Interviewer: The target is a 1,4-alpha-glucan branching enzyme from Alphaproteobacteria, possibly a single domain: MSSAHPETDHDRIREWAESHGGRPAKVETEGEGGILRLDFQEPDEDLIEIDWTEFFEIFEDRKLALLLPEGRDSRFNKFVSRD

The starting nanobody is: QVQLQESGGGLVQAGGSLRLSCAASGSISSFDSMGWYRQAPGKEREFVATIDSDGFTYYADSVKGRFTISRDNAKNTVYLQMNSLKPEDTAVYYCAVGRGGLGYYRKDYKYWGQGTQVTVSS

A model of the two together, with the target as the first chain:
């Protein structure tokens, strides 16, 4: 059974994303700030690329963590609340 | 273009088990992920489980420990073993394929099956 860990360290998140070809992005919403995503350069009309500064501002404002795969070469990621 | 065919749905008593299958045909990359969503009447379609080509799996909290996703890459087929079924698992279950190994989010899945009904009676 696969496992994932919640990551909150900004450098680790950026390094993981860039090593898998991911870039910081968001999806526009009717609410504030949009929904954070990582863009792996698949065609997707809804993604708006942002820089890491804006990404981590939203990440911290919403108290998020990023679930990342453990011990696997996978692009799986999911934003969750730190709770 | 990818076509998906679900099978294995049905009526089962609470506590019982069902195994869903979904065969994919057409052009499927070894990097594509496969997953299951479900939709109960009057509710939005919700994530159940996903599996990528390398075997990484992720489950919704509501099914963790009871459902097992698996895949046969040679047959381009994904399975969902559903154990300890509860009435709240009643839904139409949809198979989906996501391109490029993308993860959890519903928009990552561009191809969807027609759905198979699962009904769990108390």
């Amino acid at each position: 059974m696969s496992s994932a860990h919640p990551e909150t360290d900004h450098d680790r998140i950026r390094e993981w994303a860039e090593s898998h070809g991911g870039r910081p992005a968001k999806v526009e919403t009717e609410g504030e700030g949009g929904i954070l995503r990582l863009d792996f350069q698949e065609p997707d009309e809804d993604l708006i690329e942002i820089d890491w500064t804006e990404f981590f501002e939203i990440f911290e404002d919403r108290k998020l963590a990023l679930l990342l795969p453990e011990g696997r070469d996978s692009r799986f990621n999911k934003f969750v609340s730190r709770d | 273009q990818v076509q998906l065919q679900e099978s294995g749905g049905g009526l089962v008593q609470a506590g019982g088990s069902l195994r869903l299958s979904c065969a994919a045909s057409g052009s499927i990359s070894s990097f594509d992920s496969m997953g299951w969503y479900r939709q109960a009447p009057g509710k939005e379609r919700e994530f159940v489980a996903t599996i990528d080509s390398d075997g990484f799996t992720y489950y919704a909290d509501s099914v963790k420990g009871r459902f097992t996703i698996s895949r046969d890459n040679a047959k381009n087929t994904v399975y969902l073993q559903m154990n300890s079924l509860k009435p709240e698992d009643t839904a139409v279950y949809y198979c989906a394929v996501g391109r490029g190994g993308l993860g959890y989010y519903r928009k990552d899945y561009k191809y969807w099956g027609q759905g198979t009904q699962v009904t769990v009676s108390s």

Where is the site?

Designer: It spans the target's N-terminus and the strands and loops around residues 37–44 and 67–78. Numbering is sequential along each chain. All structures and binding outcomes here are computed, not measured.

Interviewer: Call the best design so far the template. My colleague thinks Asp54Ser, in the binder's CDR2, weakens binding. Does it?

Designer: No, predicted binding is far stronger, so this becomes the template. The starting design has no reliable placement, whereas Ser54 rests against target Ser74 and hydrogen-bonds through its backbone to Arg72.

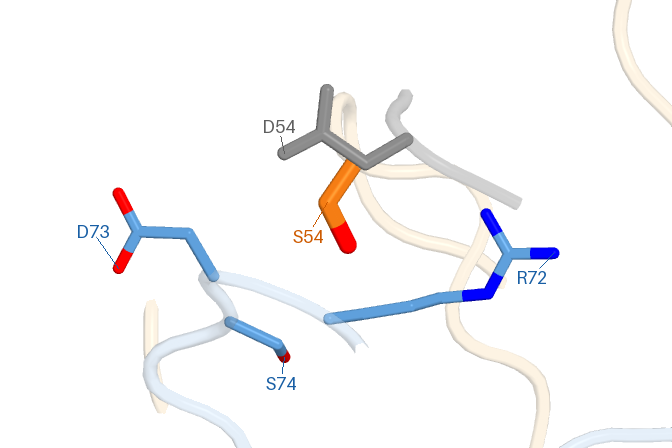
Asp54Ser by Arg72, Asp73 and Ser74, with the old side chain gray, the new orange and target residues blue. Here and below, any dashes link polar atoms that lie close in one sampled model; the discussion ignores those that don't recur across predictions.

Interviewer: What is your estimate for Lys107Arg in CDR3?

Designer: Predicted binding is preserved, and the template stays. Lysine only grazes the target. Arginine reaches target Val27 and forms a salt bridge with Asp46, but nearby Arg37 may repel it enough to cancel the gain.

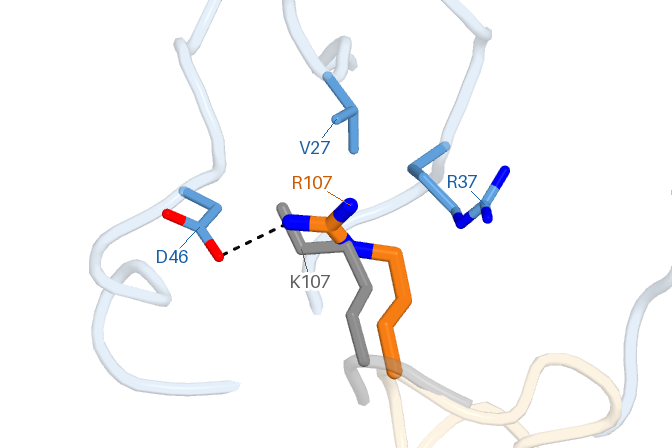
Lys107Arg with target Val27, Arg37 and Asp46.

Interviewer: Which binds more tightly, Gly55Leu in CDR2 or the template?

Designer: Neither, by prediction, so glycine stays. Both residues just brush target Ser2 and Arg72.

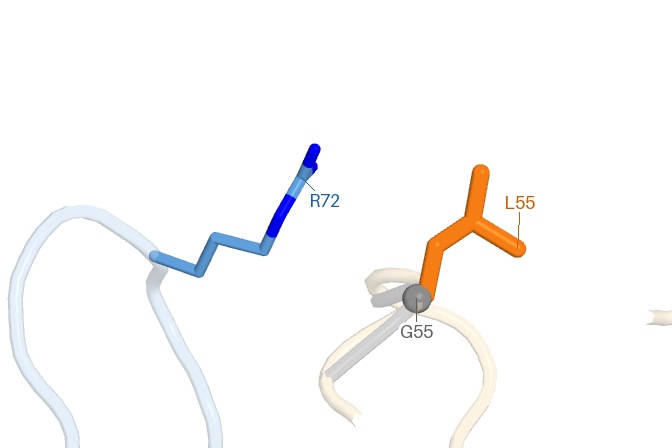
Gly55Leu with target Arg72.

Interviewer: Is Asp52Asn in CDR2 with Tyr104Phe in CDR3 a poorer binder?

Designer: Yes, far poorer in the prediction, and we drop both. In the template, Asp52 hydrogen-bonds to target Ser74 and Tyr104 lies against Lys78. The variant has no dependable pose, and I cannot separate the two changes.

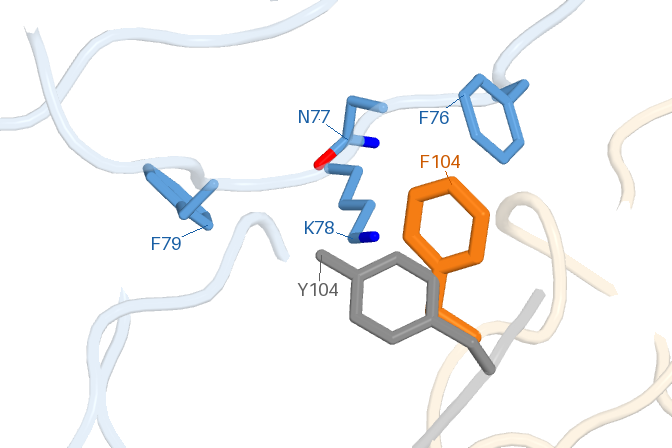
Tyr104Phe laid onto the template's pose, with target Phe76, Asn77 and Lys78.

Interviewer: How would you judge Leu102Ile in CDR3?

Designer: Modelled binding is similar, so leucine stays. It skims target Leu38, while isoleucine meets Phe40. Binder Thr50 gains contact with target Phe76, but binder Gly101 loses its backbone hydrogen bond to Asn77, apparently an even trade.

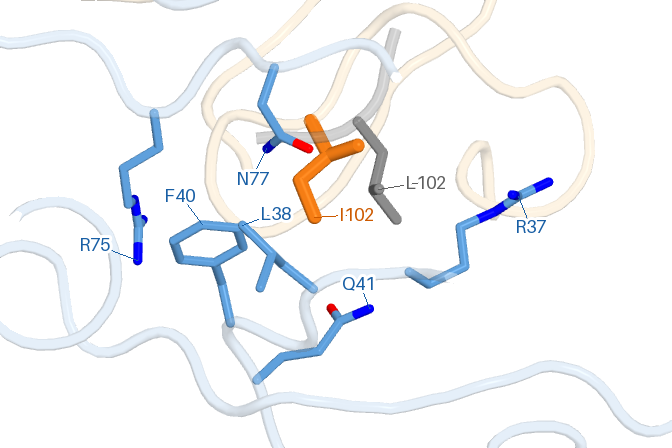
Leu102Ile with target Leu38 and Phe40.

Interviewer: Compare its neighbour, Gly101Trp, with the template.

Designer: They look equivalent in the model, and we keep glycine. Tryptophan leans on target Phe40 and Arg75 but gives up that bond to Asn77.

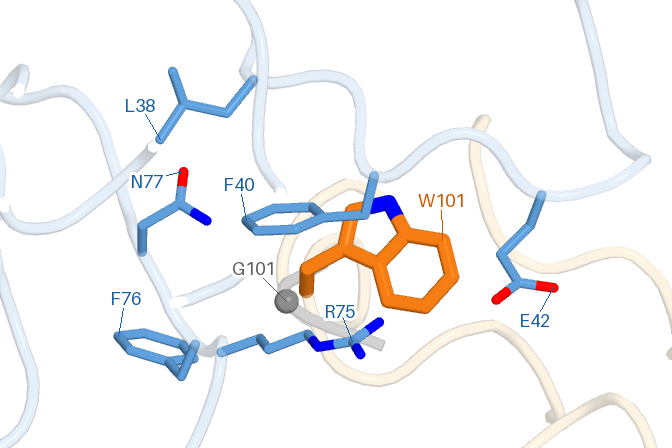
Gly101Trp with target Phe40, Arg75 and Asn77.

Interviewer: Does Asp32Gln in CDR1 with Phe56Val in CDR2 reduce binding?

Designer: Yes, predicted binding falls sharply, and neither is kept. No convincing pose remains. Asp32 has no stable contact in this template, whereas Phe56 nestles among target Ser2, Ser3, Pro69, Arg72, Ser74 and Phe76. I suspect valine is too small, though the pair cannot establish that.

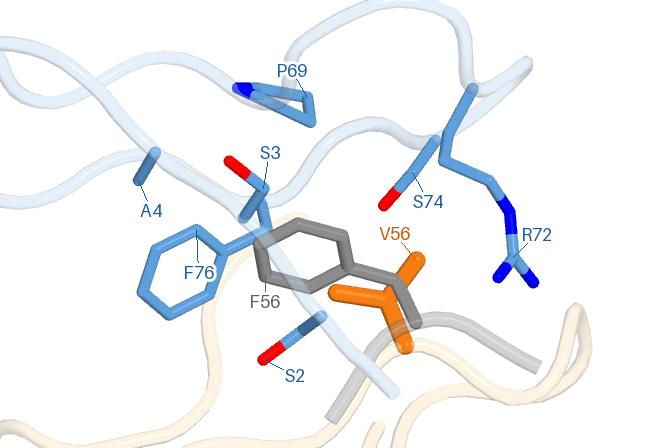
Phe56Val with target Ser2, Pro69, Arg72 and Phe76.

Interviewer: What do you expect from Ser54Asp with Thr57Ala, both in CDR2?

Designer: A large predicted loss, so the template stands. The backbone bonds from 54 to target Arg72 and from 57 to Ser2 survive. However, Asp54 loses the contact with Ser74, and alanine lacks the hydroxyl for a second bond to Ser2. New contacts from binder Leu102 and Asp108 to target Arg37 apparently cannot compensate.

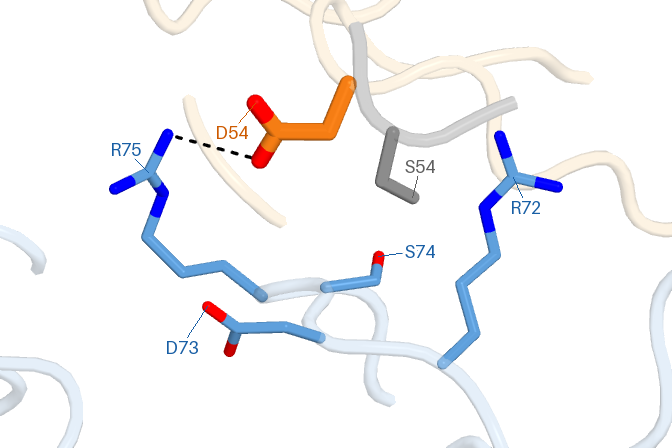
Ser54Asp with target Arg72, Asp73 and Ser74.

Interviewer: Which is tighter, Asp108Asn in CDR3 or the template?

Designer: The prediction has them level, so aspartate stays. It hardly reaches target Arg37, and asparagine hardly reaches Glu45. Binder Arg99 picks up contact with target Pro43, without evident benefit.

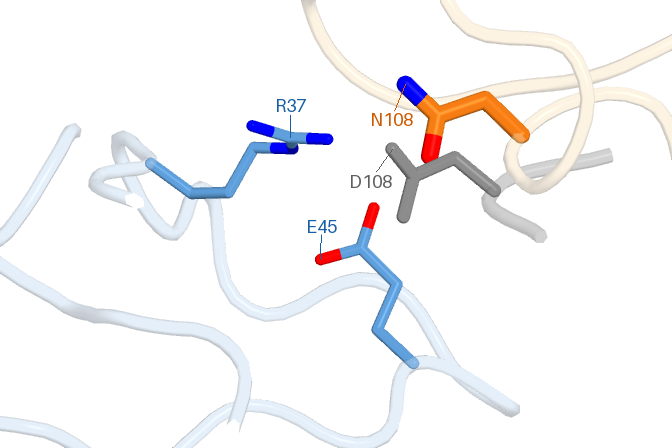
Asp108Asn with target Arg37 and Glu45.

Interviewer: Is my colleague right that Phe56Met in CDR2 binds less well?

Designer: Yes, much less well by prediction, and phenylalanine stays. Methionine keeps most of the contacts but swaps target Ser2 and Pro69 for Ala4. Binder Thr57 also loses its hydrogen bonds to Ser2, and binder Tyr58 its bond to Lys78. The rigid ring probably holds its neighbours in position better than a flexible chain.

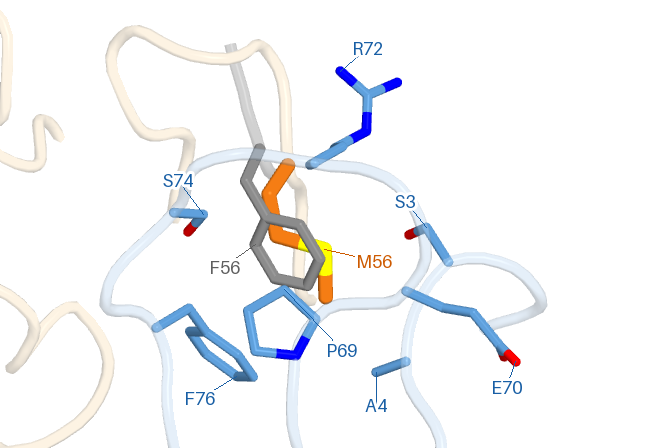
Phe56Met with target Ala4, Pro69 and Phe76.

Interviewer: Your estimate for Tyr104Asp in CDR3?

Designer: It strengthens predicted binding and becomes the template. Both residues lie against target Lys78, but aspartate adds a salt bridge. That lysine seems to prefer an opposite charge to a ring.

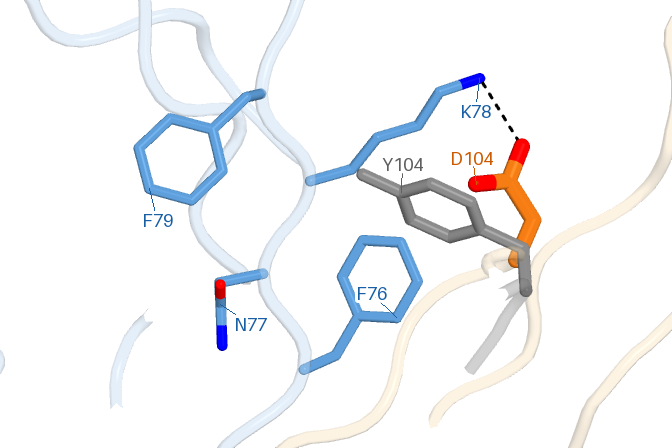
Tyr104Asp with target Lys78 and its neighbours.

Interviewer: How does Ser54Tyr with Tyr58Gly, both in CDR2, compare?

Designer: The template is predicted to bind far better, and stays. The variant cannot be placed with confidence. Glycine removes a ring that contacts target Leu67, Phe76 and Lys78, while tyrosine may crowd serine's spot by Arg72 and Ser74. Either could be responsible.

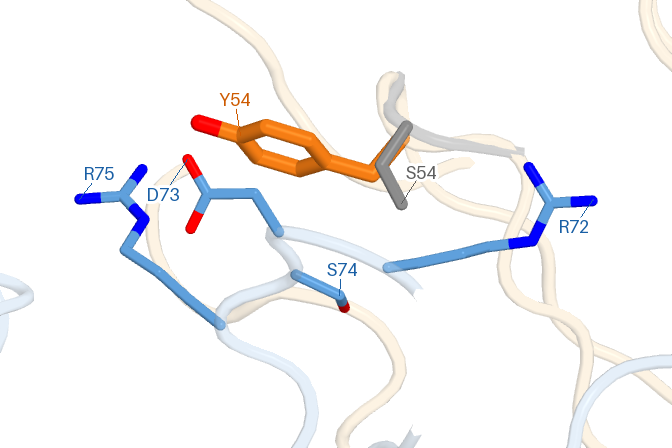
Ser54Tyr laid onto the template's pose, with target Arg72, Asp73 and Ser74.

Interviewer: Would Gly100Ala with Arg106Glu, both in CDR3, weaken binding?

Designer: No, predicted binding improves, and both enter the template. Gly100 grazes target Phe40 and Arg75, whereas alanine fits against Gln41 and Arg75, with a backbone hydrogen bond to Gln41. Binder Ser30 and Arg99 also engage Gln41, and Arg99 forms a salt bridge with target Asp39. Neither residue at 106 makes steady contact, but its charge reversal could still contribute.

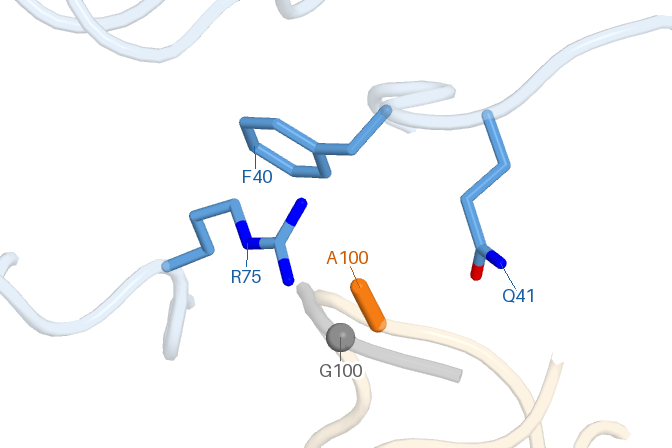
Gly100Ala with target Phe40, Gln41 and Arg75.

Interviewer: What would Ala100Asp do at that CDR3 position?

Designer: Weaken binding, by this estimate, so alanine stays. Aspartate loses the bond to target Gln41 and makes no salt bridge with Arg75. Binder Ser30 loses its Gln41 bond too, and binder Asp32 its bridge to Arg75. The spot seems to suit something small and uncharged.

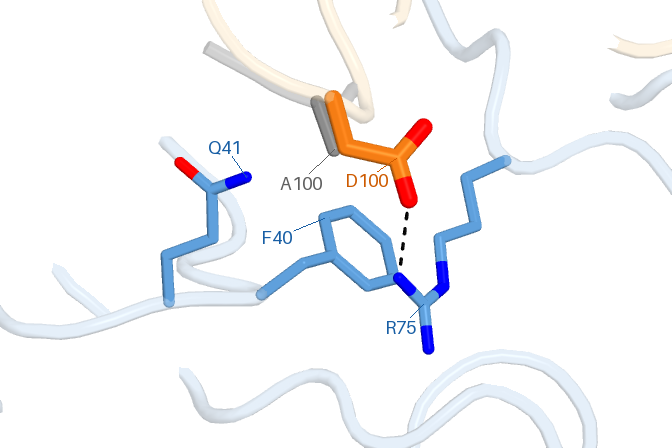
Ala100Asp with target Phe40, Gln41 and Arg75.

Interviewer: Which wins, the template or Arg99Asp with Ala100Thr in CDR3?

Designer: The template, in the prediction, so neither is kept. Arg99 bridges target Asp39 and Asp44 and hydrogen-bonds to the Glu42 backbone, while aspartate only contacts Gln41. Thr100 meets Phe40 in place of Gln41 and Arg75. An acid facing acids is a plausible cause, but threonine may share the blame.

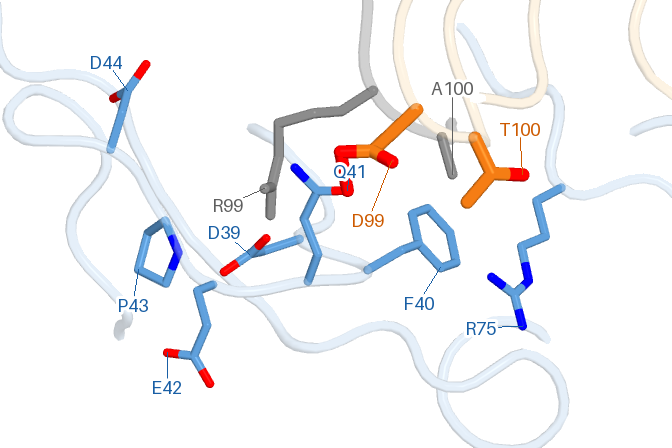
Arg99Asp and Ala100Thr with target Asp39, Gln41 and Asp44.

Interviewer: Does Asp104Tyr, in CDR3, bind more poorly?

Designer: Yes, according to the model, so aspartate stays. Tyrosine still touches target Lys78 but cannot form the salt bridge, which again points to charge. Other contacts also go, including binder Asp32's bridge to target Arg75.

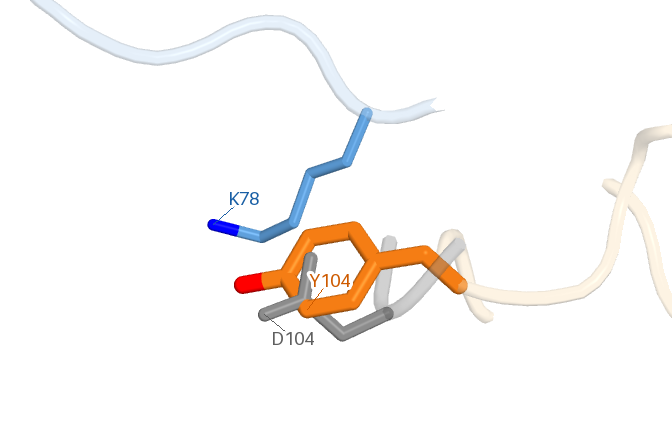
Asp104Tyr with target Lys78.

Interviewer: And your estimate for Ser54Asp alone, in CDR2?

Designer: Predicted binding weakens, and serine stays. Aspartate makes a backbone bond to target Arg72 but loses serine's fit against Ser74. Repulsion from nearby target Asp73 could explain why aspartate repeatedly fares poorly here.

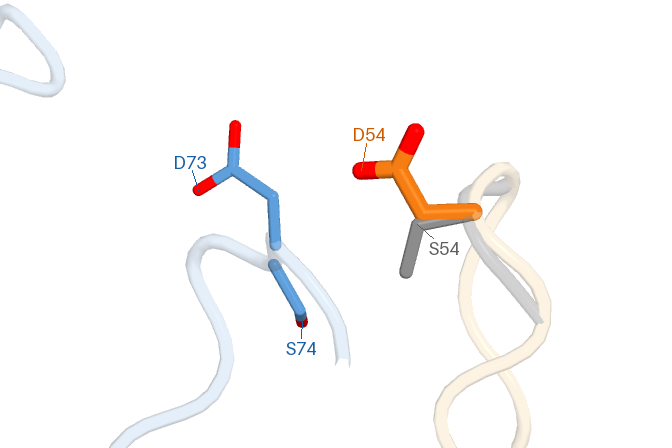
Ser54Asp with target Asp73 and Ser74.

Interviewer: Compare Met34Trp in CDR1 plus Leu102Ser in CDR3 with the template.

Designer: The variant is predicted to bind more tightly and becomes the template. Neither residue at 34 steadily contacts the target, and 102 goes from skimming target Phe76 and Asn77 to skimming Arg37. Binder Gly101 switches its backbone bond from Asn77 to Arg37. CDR3 may be settling differently, but the contacts do not show which change helps.

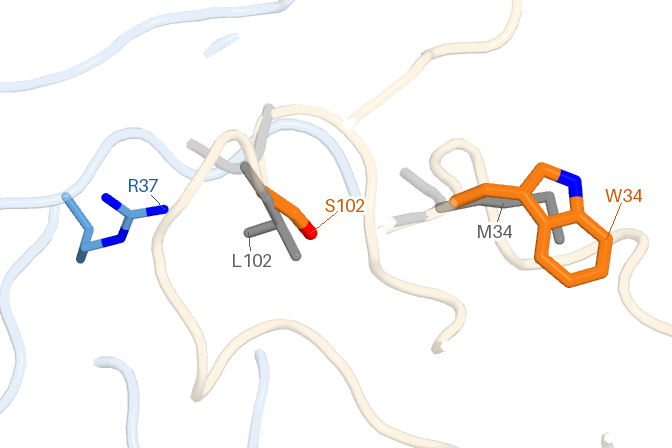
Leu102Ser and Met34Trp with target Arg37.

Interviewer: Does Asp108Asn, in CDR3, weaken this template?

Designer: Yes, in the prediction, so aspartate stays. Asp108 now forms a salt bridge with target Arg37, despite sitting near Asp44. Asparagine only brushes Arg37, and binder Gly101 loses its bond there, although binder Tyr105 gains one to the target's Phe79 backbone. The same change made little difference earlier, probably because there was no bridge to lose.

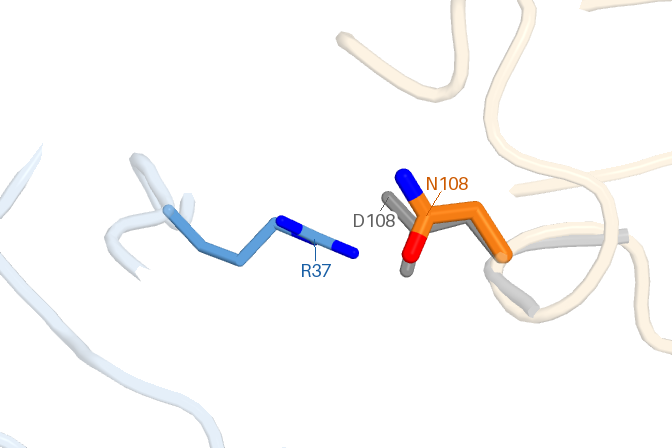
Asp108Asn with target Arg37.

Interviewer: Which design is best overall?

Designer: The one carrying Met34Trp, Asp54Ser, Gly100Ala, Leu102Ser, Tyr104Asp and Arg106Glu. It has a confidently modelled interface and far stronger predicted binding than the start: QVQLQESGGGLVQAGGSLRLSCAASGSISSFDSWGWYRQAPGKEREFVATIDSSGFTYYADSVKGRFTISRDNAKNTVYLQMNSLKPEDTAVYYCAVGRAGSGDYEKDYKYWGQGTQVTVSS

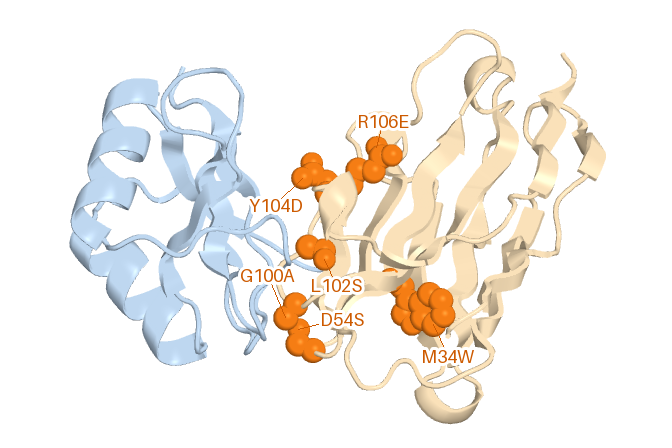
The final complex, target pale blue and binder pale orange, with changed side chains as orange spheres.

Interviewer: What does this target want from a binder?

Designer: In CDR2, the predictions favor an aromatic ring at 56, against target Pro69 and Phe76, and a small, neutral serine at 54. Around them, Asp52 bonds to target Ser74, Thr57 to Ser2, and Tyr58 lies on Leu67, Phe76 and Lys78, though those three are only changed in pairs.

Elsewhere they favor matched charges: binder Asp104 with target Lys78, Asp108 with Arg37, and probably Arg99 with Asp39. Binder Asp32 and Lys110 add bridges to target Arg75 and Asp44, and a compact alanine at 100 suits Gln41.

They argue against aspartate at 54 or 100, methionine at 56, and removing the acids at 104 and 108 once these are paired. Extra bulk at 55 or 101 brings no predicted gain.